# Fitting a nanobody to the Xre regulator

How can a binder suit a surface where opposite charges sit side by side, interspersed with polar and hydrophobic groups? This largely helical site on the HTH-type transcriptional regulator Xre, from Paenibacillaceae, poses that problem. All structures and outcomes here are computed predictions, not measurements.

Target sequence: MTMGDRLRELRLRKSLSQEDVAKQIGITRSAYSHYEINNRQPVYETLKKLAVLFQVSLDYIIGGEPSKPETPVTPEAIEIIRILNSMDQDKRKQSIDRMMAVIRQAD

Starting nanobody: EVQLAESGGGLVEPGGSLRLSCAASGRTFSNYDMGWGRQAPGKQRELVATIITSGKTYYVDSVKGRFTISRDNAKNTVYLQMNSLKPEDTAVYYCNARGATAKEADDSSWGQGTQVTVSS

Numbering is sequential along each chain, not by antibody convention. Initially, the binder's CDR1 and CDR2 face target Arg8, Glu9, Leu12 and Arg13, while CDR3 reaches from target Gln18 and Glu19 to the helix spanning Arg29 to Ile37. Each variant is made from, and compared with, the best design so far: the incumbent.

## A100V and A102K

Do A100V and A102K improve predicted binding, or are they a liability? They improve it, and both are kept. In CDR3, Val100 only grazes target Arg8 and Ile37, as alanine does, while Lys102 rests against target Asn39, which alanine hardly reaches. The longer side chain may help, but neither mutation is tested alone.

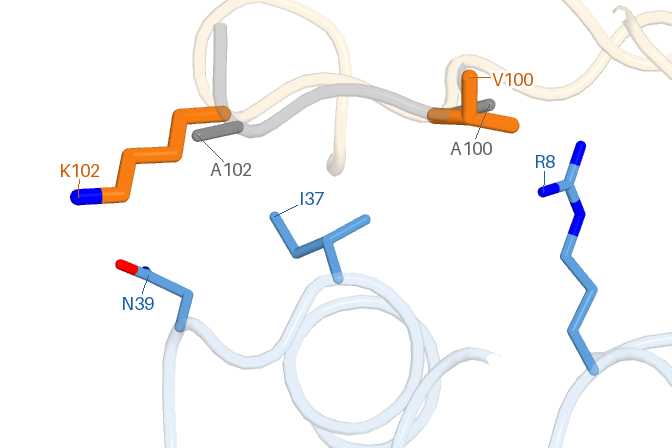
A100V and A102K beside target Arg8, Ile37 and Asn39, with old side chains gray, new ones orange and target residues blue. These views use one predicted model apiece and draw its polar contacts as dashes; a bond that most other predictions lack is treated as absent in the text.

## R98N

Would you expect R98N to improve, impair or maintain binding? It likely improves binding and is carried forward. Both residues at this CDR3 position contact target Gln18, but asparagine removes a positive charge near target Arg29, plausibly relieving repulsion.

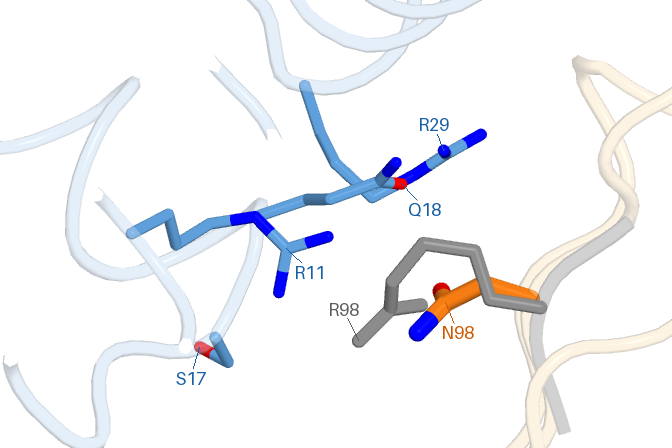
R98N beside target Arg11, Gln18 and Arg29.

## N98Y and S108G

Is the N98Y/S108G variant predicted to bind worse than the incumbent? No, better, and it takes over. Binder Asn98 contacts only target Gln18, whereas Tyr98 lies against Gln18, Glu19 and Arg29, hydrogen-bonding to Glu19 and the Gln18 backbone.

Further along CDR3, Gly108 largely gives up serine's contact with target Arg29, perhaps making room for the ring. Binder Trp110 gains contact with target Glu19, while binder Thr53 loses its hydrogen bond to target Arg8. The credit belongs to the pair.

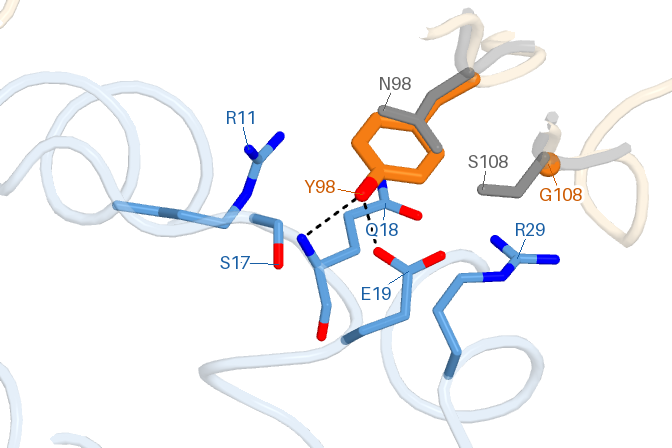
N98Y and S108G beside target Gln18, Glu19 and Arg29.

## Y98R

Does Y98R improve modelled binding, or is it a liability? It's a liability, so tyrosine stays. Arginine forms a salt bridge with target Glu19, but forfeits tyrosine's hydrogen bonds and returns positive charge to the vicinity of target Arg29. These costs apparently outweigh the attraction.

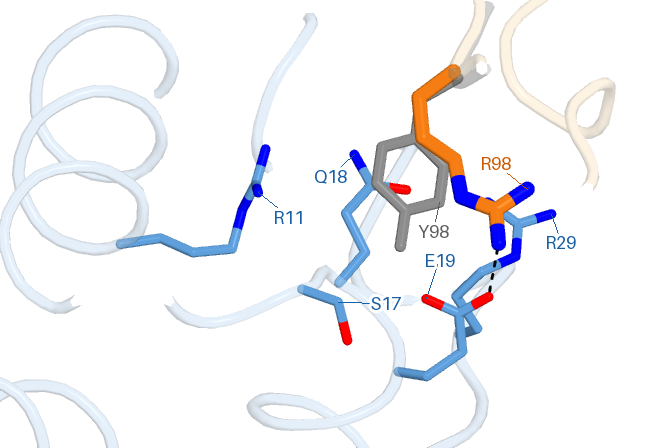
Y98R beside target Gln18, Glu19 and Arg29.

## Y98W

Is Y98W expected to improve, impair or maintain binding? It likely impairs binding and is dropped. Tryptophan touches target Ser17 and Gln18, but lacks tyrosine's hydrogen bonds and its contacts with target Glu19 and Arg29. Aromatic bulk alone seems insufficient.

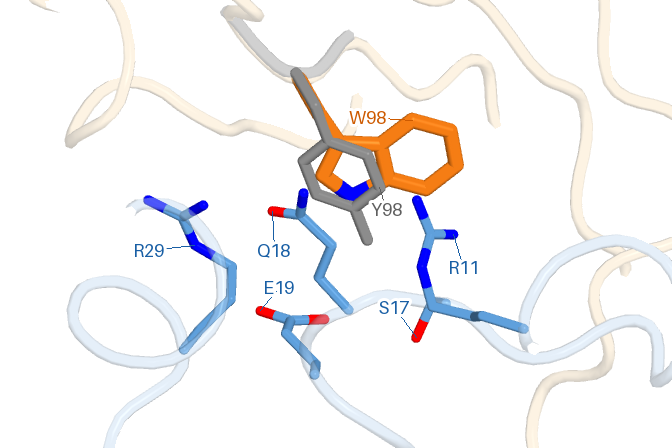
Y98W beside target Ser17, Gln18, Glu19 and Arg29.

## I52Q and T101L

Is the I52Q/T101L variant predicted to bind worse than the incumbent? Yes, far worse. In the incumbent, CDR2's Ile52 leans on target Arg8 and CDR3's Thr101 skims target Ile37. The variant cannot be placed reliably, so losing isoleucine's nonpolar contact is only a possible cause.

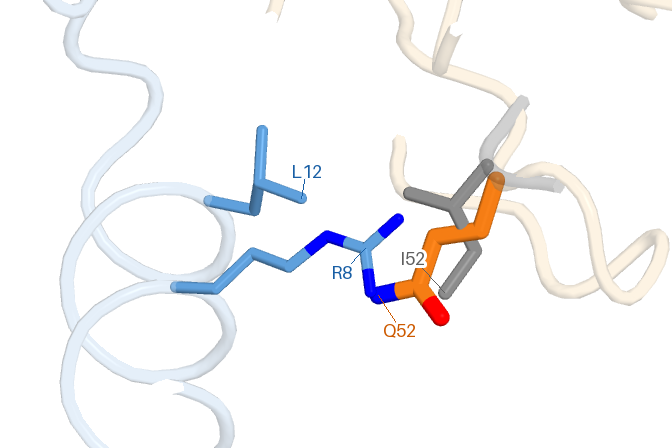
I52Q beside target Arg8 and Leu12, with the variant laid onto the incumbent's pose.

## Y98Q and D106Q

Do Y98Q and D106Q help predicted binding, or hurt it? They hurt it, and neither is kept. Binder Gln98 retains only contact with target Gln18. In CDR3, Gln106 preserves the backbone hydrogen bond to target Arg29 but loses aspartate's bonds to target Ser30 and His34. Either mutation could be responsible.

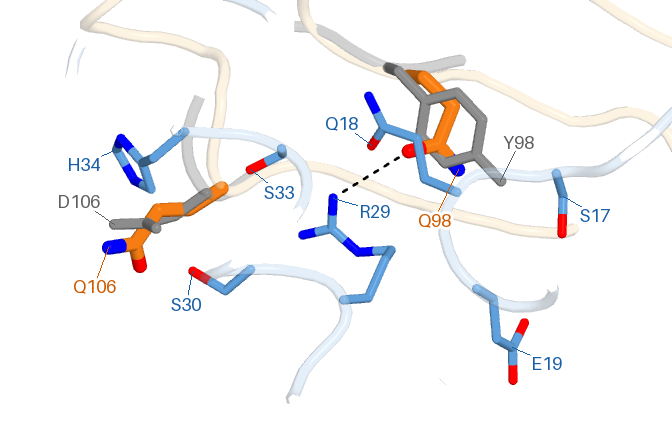
Y98Q and D106Q beside target Gln18, Glu19, Arg29, Ser30 and His34.

## G108D

Would you expect G108D to improve, impair or maintain binding? It likely impairs binding greatly, so glycine stays. Aspartate makes a salt bridge with target Arg29, which glycine scarcely meets, but also approaches the negative target Glu19. Binder Tyr98 loses its hold on both residues, suggesting that repulsion and crowding cost more than the bridge returns.

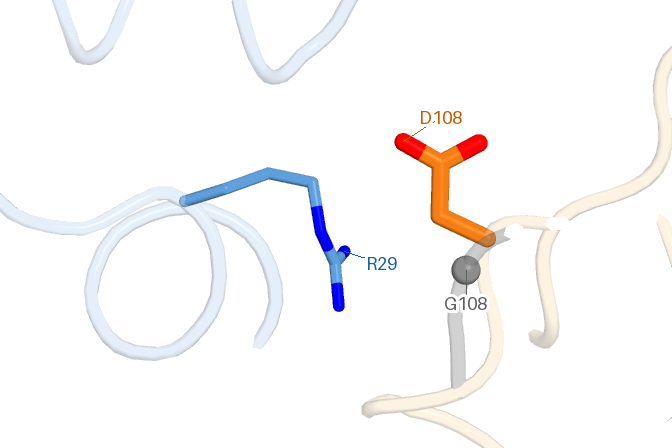
G108D beside target Arg29.

## Y98H

Is the Y98H variant predicted to bind worse than the incumbent? No, they're comparable, and the incumbent stays. Histidine gives up tyrosine's contacts with target Glu19 and Arg29, but still lies against target Gln18 and hydrogen-bonds to it and to target Arg11. This smaller polar ring seems to compensate through different partners.

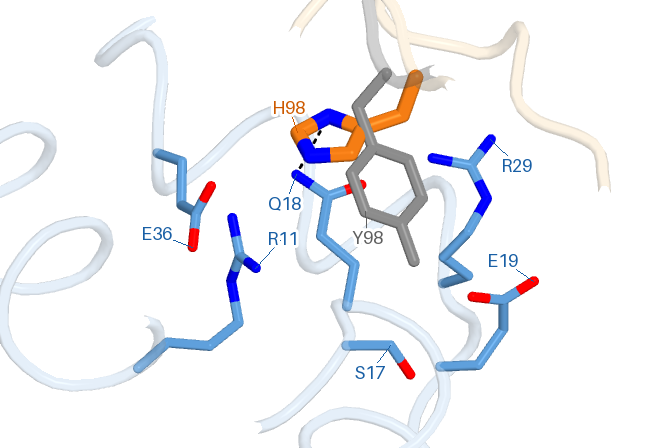
Y98H beside target Arg11, Gln18, Glu19 and Arg29.

## I52W and Y98S

Do I52W and Y98S improve computed binding, or are they a liability? They're a severe liability. A bulky ring replaces the isoleucine beside target Arg8, and a short serine replaces the tyrosine spanning target Gln18, Glu19 and Arg29. No dependable complex emerges to show which matters more.

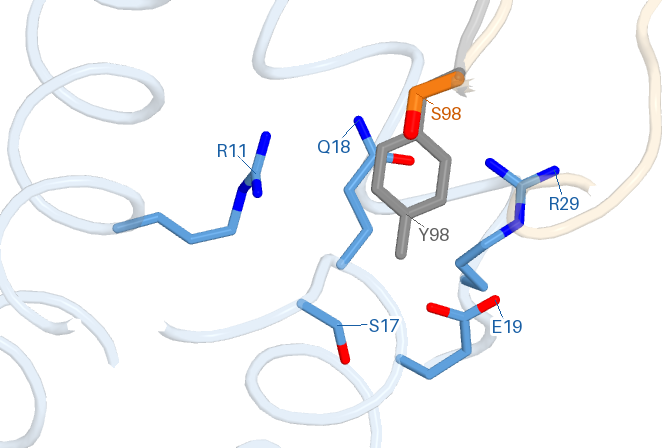
Y98S beside target Gln18, Glu19 and Arg29, with the variant laid onto the incumbent's pose.

## Y98E and G108S

Are Y98E and G108S expected to improve, impair or maintain binding? They likely impair it. Binder Glu98 forms a salt bridge with target Arg11 and keeps the bond to the target's Gln18 backbone, while binder Ser108 settles against target Arg29. However, target Glu19 loses its contacts with binder position 98 and Trp110, which may explain the decline.

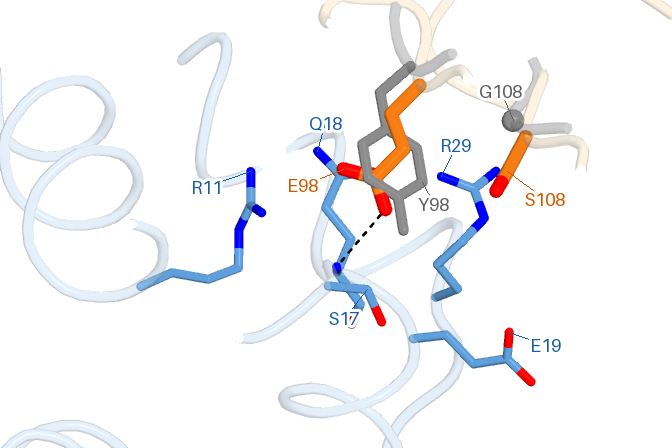
Y98E and G108S beside target Arg11, Gln18, Glu19 and Arg29.

## V100Q and T101Y

Is the V100Q/T101Y variant predicted to bind worse than the incumbent? Yes, by a wide margin. Both CDR3 positions remain peripheral, 100 near target Arg8 and Ile37 and 101 near Ile37, so their own contacts don't explain it. The effect may be indirect, since binder Tyr98 loses its bond to the target's Gln18 backbone and its contact with target Arg29.

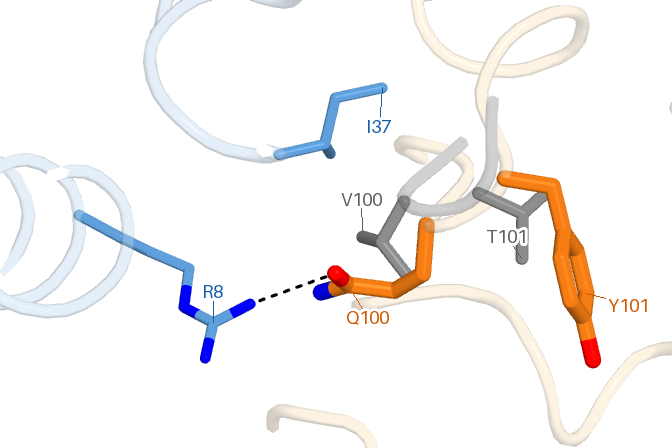
V100Q and T101Y beside target Arg8 and Ile37.

## Y98L and D106S

Do Y98L and D106S strengthen predicted binding, or weaken it? They weaken it sharply. Binder Leu98 touches target Gln18, but its side chain cannot hydrogen-bond. Binder Ser106 keeps the backbone bond to target Arg29 but not aspartate's bonds to target Ser30 and His34. Both polar losses may contribute.

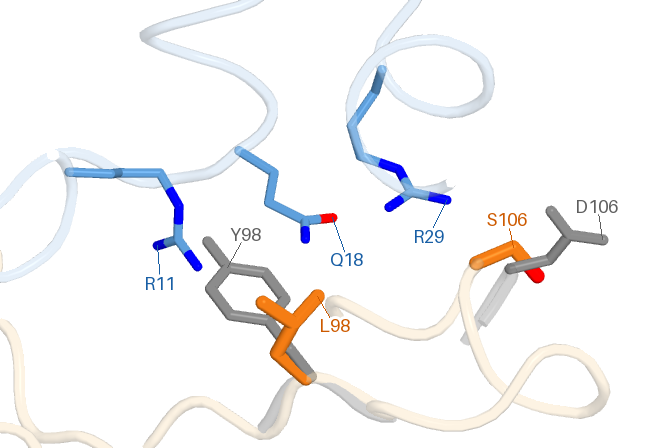
Y98L and D106S beside target Arg11, Gln18 and Arg29, with the incumbent laid onto the variant's pose.

## D33S and A105S

Would you expect D33S and A105S to improve, impair or maintain binding? They likely impair it severely. In CDR1, serine lacks the charge behind Asp33's salt bridge with target Arg8. In CDR3, a hydroxyl is added where Ala105 nestles against target His34 and Ile37. Either could be costly, but the variant's placement is too uncertain to tell.

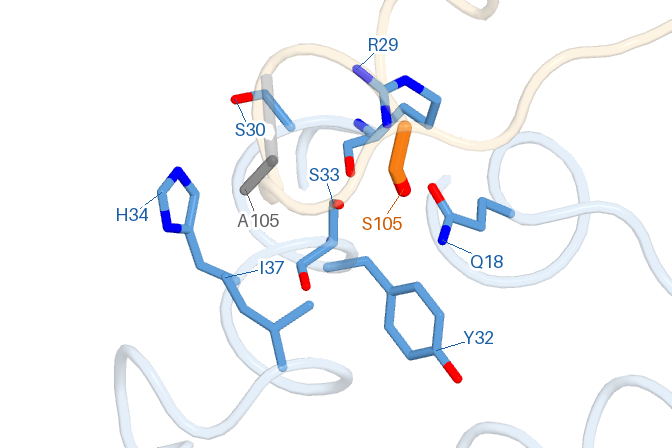
A105S beside target Ser33, His34 and Ile37, with the variant laid onto the incumbent's pose.

## I52L and Y58S

Is the I52L/Y58S variant predicted to bind worse than the incumbent? Yes, much worse. In the incumbent's CDR2, Ile52 meets target Arg8, and Tyr58 covers target Glu9, Leu12 and Arg13. Serine probably cannot cover that patch, though leucine's different branching may also matter. The variant has no trustworthy pose to check.

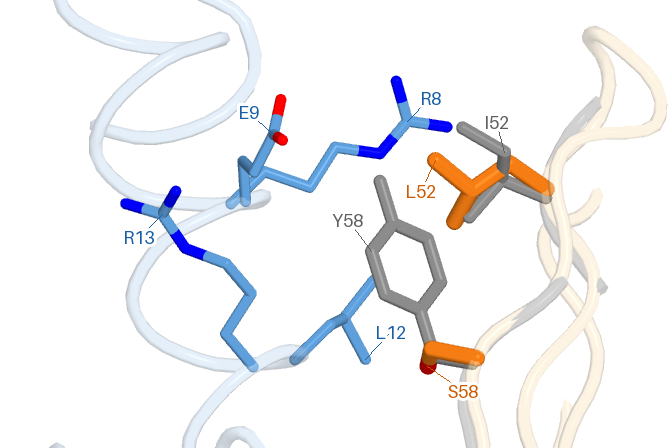
I52L and Y58S beside target Arg8, Glu9, Leu12 and Arg13, with the variant laid onto the incumbent's pose.

## K56N and Y98E

Do K56N and Y98E improve modelled binding, or are they a liability? They're a liability. In CDR2, Asn56 loses lysine's salt bridge with target Glu9 and finds no lasting partner. Binder Glu98 again pairs with target Arg11 while leaving target Glu19 and Arg29. Even a new salt bridge from binder Arg45 to target Glu19 apparently fails to compensate.

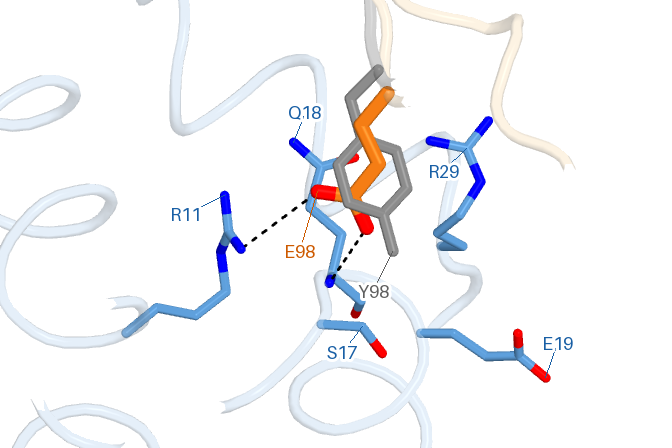
Y98E beside target Arg11, Gln18, Glu19 and Arg29.

## Y98S and D107L

Are Y98S and D107L expected to improve, impair or maintain binding? They likely impair it. Binder Ser98 merely brushes target Gln18, and CDR3 position 107 stays at the fringe of target Arg29. Losing tyrosine's contacts is a plausible cause, although removing aspartate's charge may contribute.

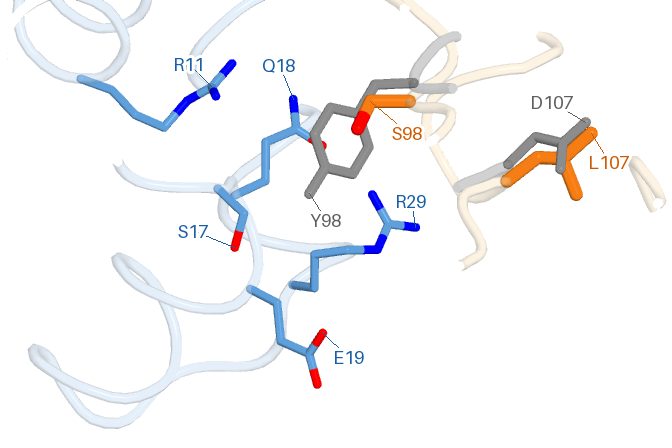
Y98S and D107L beside target Gln18, Glu19 and Arg29.

## Y58R

Is the Y58R variant predicted to bind worse than the incumbent? Yes, far worse. It replaces the ring covering target Glu9, Leu12 and Arg13 with a flexible, positive side chain. Lost packing and repulsion from target Arg13 are reasonable guesses, but no reliable bound arrangement is found.

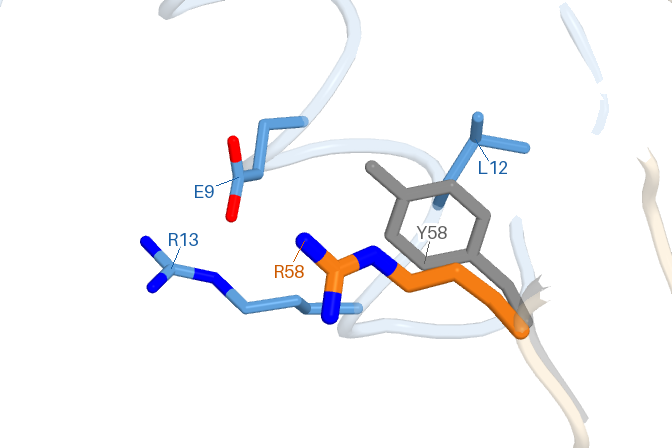
Y58R beside target Glu9, Leu12 and Arg13, with the variant laid onto the incumbent's pose.

## What this target wants

The best design carries R98Y, A100V, A102K and S108G, and is predicted to bind far better than the start, with a confidently modelled interface.

Final nanobody: EVQLAESGGGLVEPGGSLRLSCAASGRTFSNYDMGWGRQAPGKQRELVATIITSGKTYYVDSVKGRFTISRDNAKNTVYLQMNSLKPEDTAVYYCNAYGVTKKEADDGSWGQGTQVTVSS

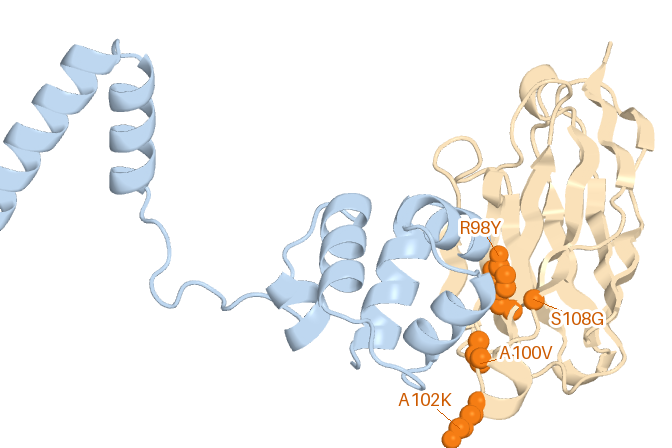
The final complex, with the target pale blue, the binder pale orange and side chains that differ from the start as orange spheres.

Along the target's Arg8–Arg13 helix, the predictions favor keeping shaped packing flanked by complementary charges. Binder Tyr58 supplies a broad ring, Thr50 and Ile52 meet target Leu12 and Arg8, and binder Asp33 and Lys56 pair with target Arg8 and Glu9. Of these, only Tyr58 is mutated in isolation.

Around target Gln18, Glu19 and Arg29, they favor a moderately sized, hydrogen-bonding ring at binder position 98, either tyrosine or histidine, with glycine at 108. Framework Trp110 also engages target Glu19. Along the target's Arg29–Ile37 helix, they favor retaining the binder's small Ala105 and hydrogen-bond-accepting Asp106, with Val100 and Lys102 nearby, though this evidence comes from paired mutations.

The predictions disfavor arginine at binder position 58 or 98, tryptophan at 98 and aspartate at 108. Where opposite target charges adjoin, a side chain that attracts one can repel the other, so a neutral polar ring may serve better than another salt bridge.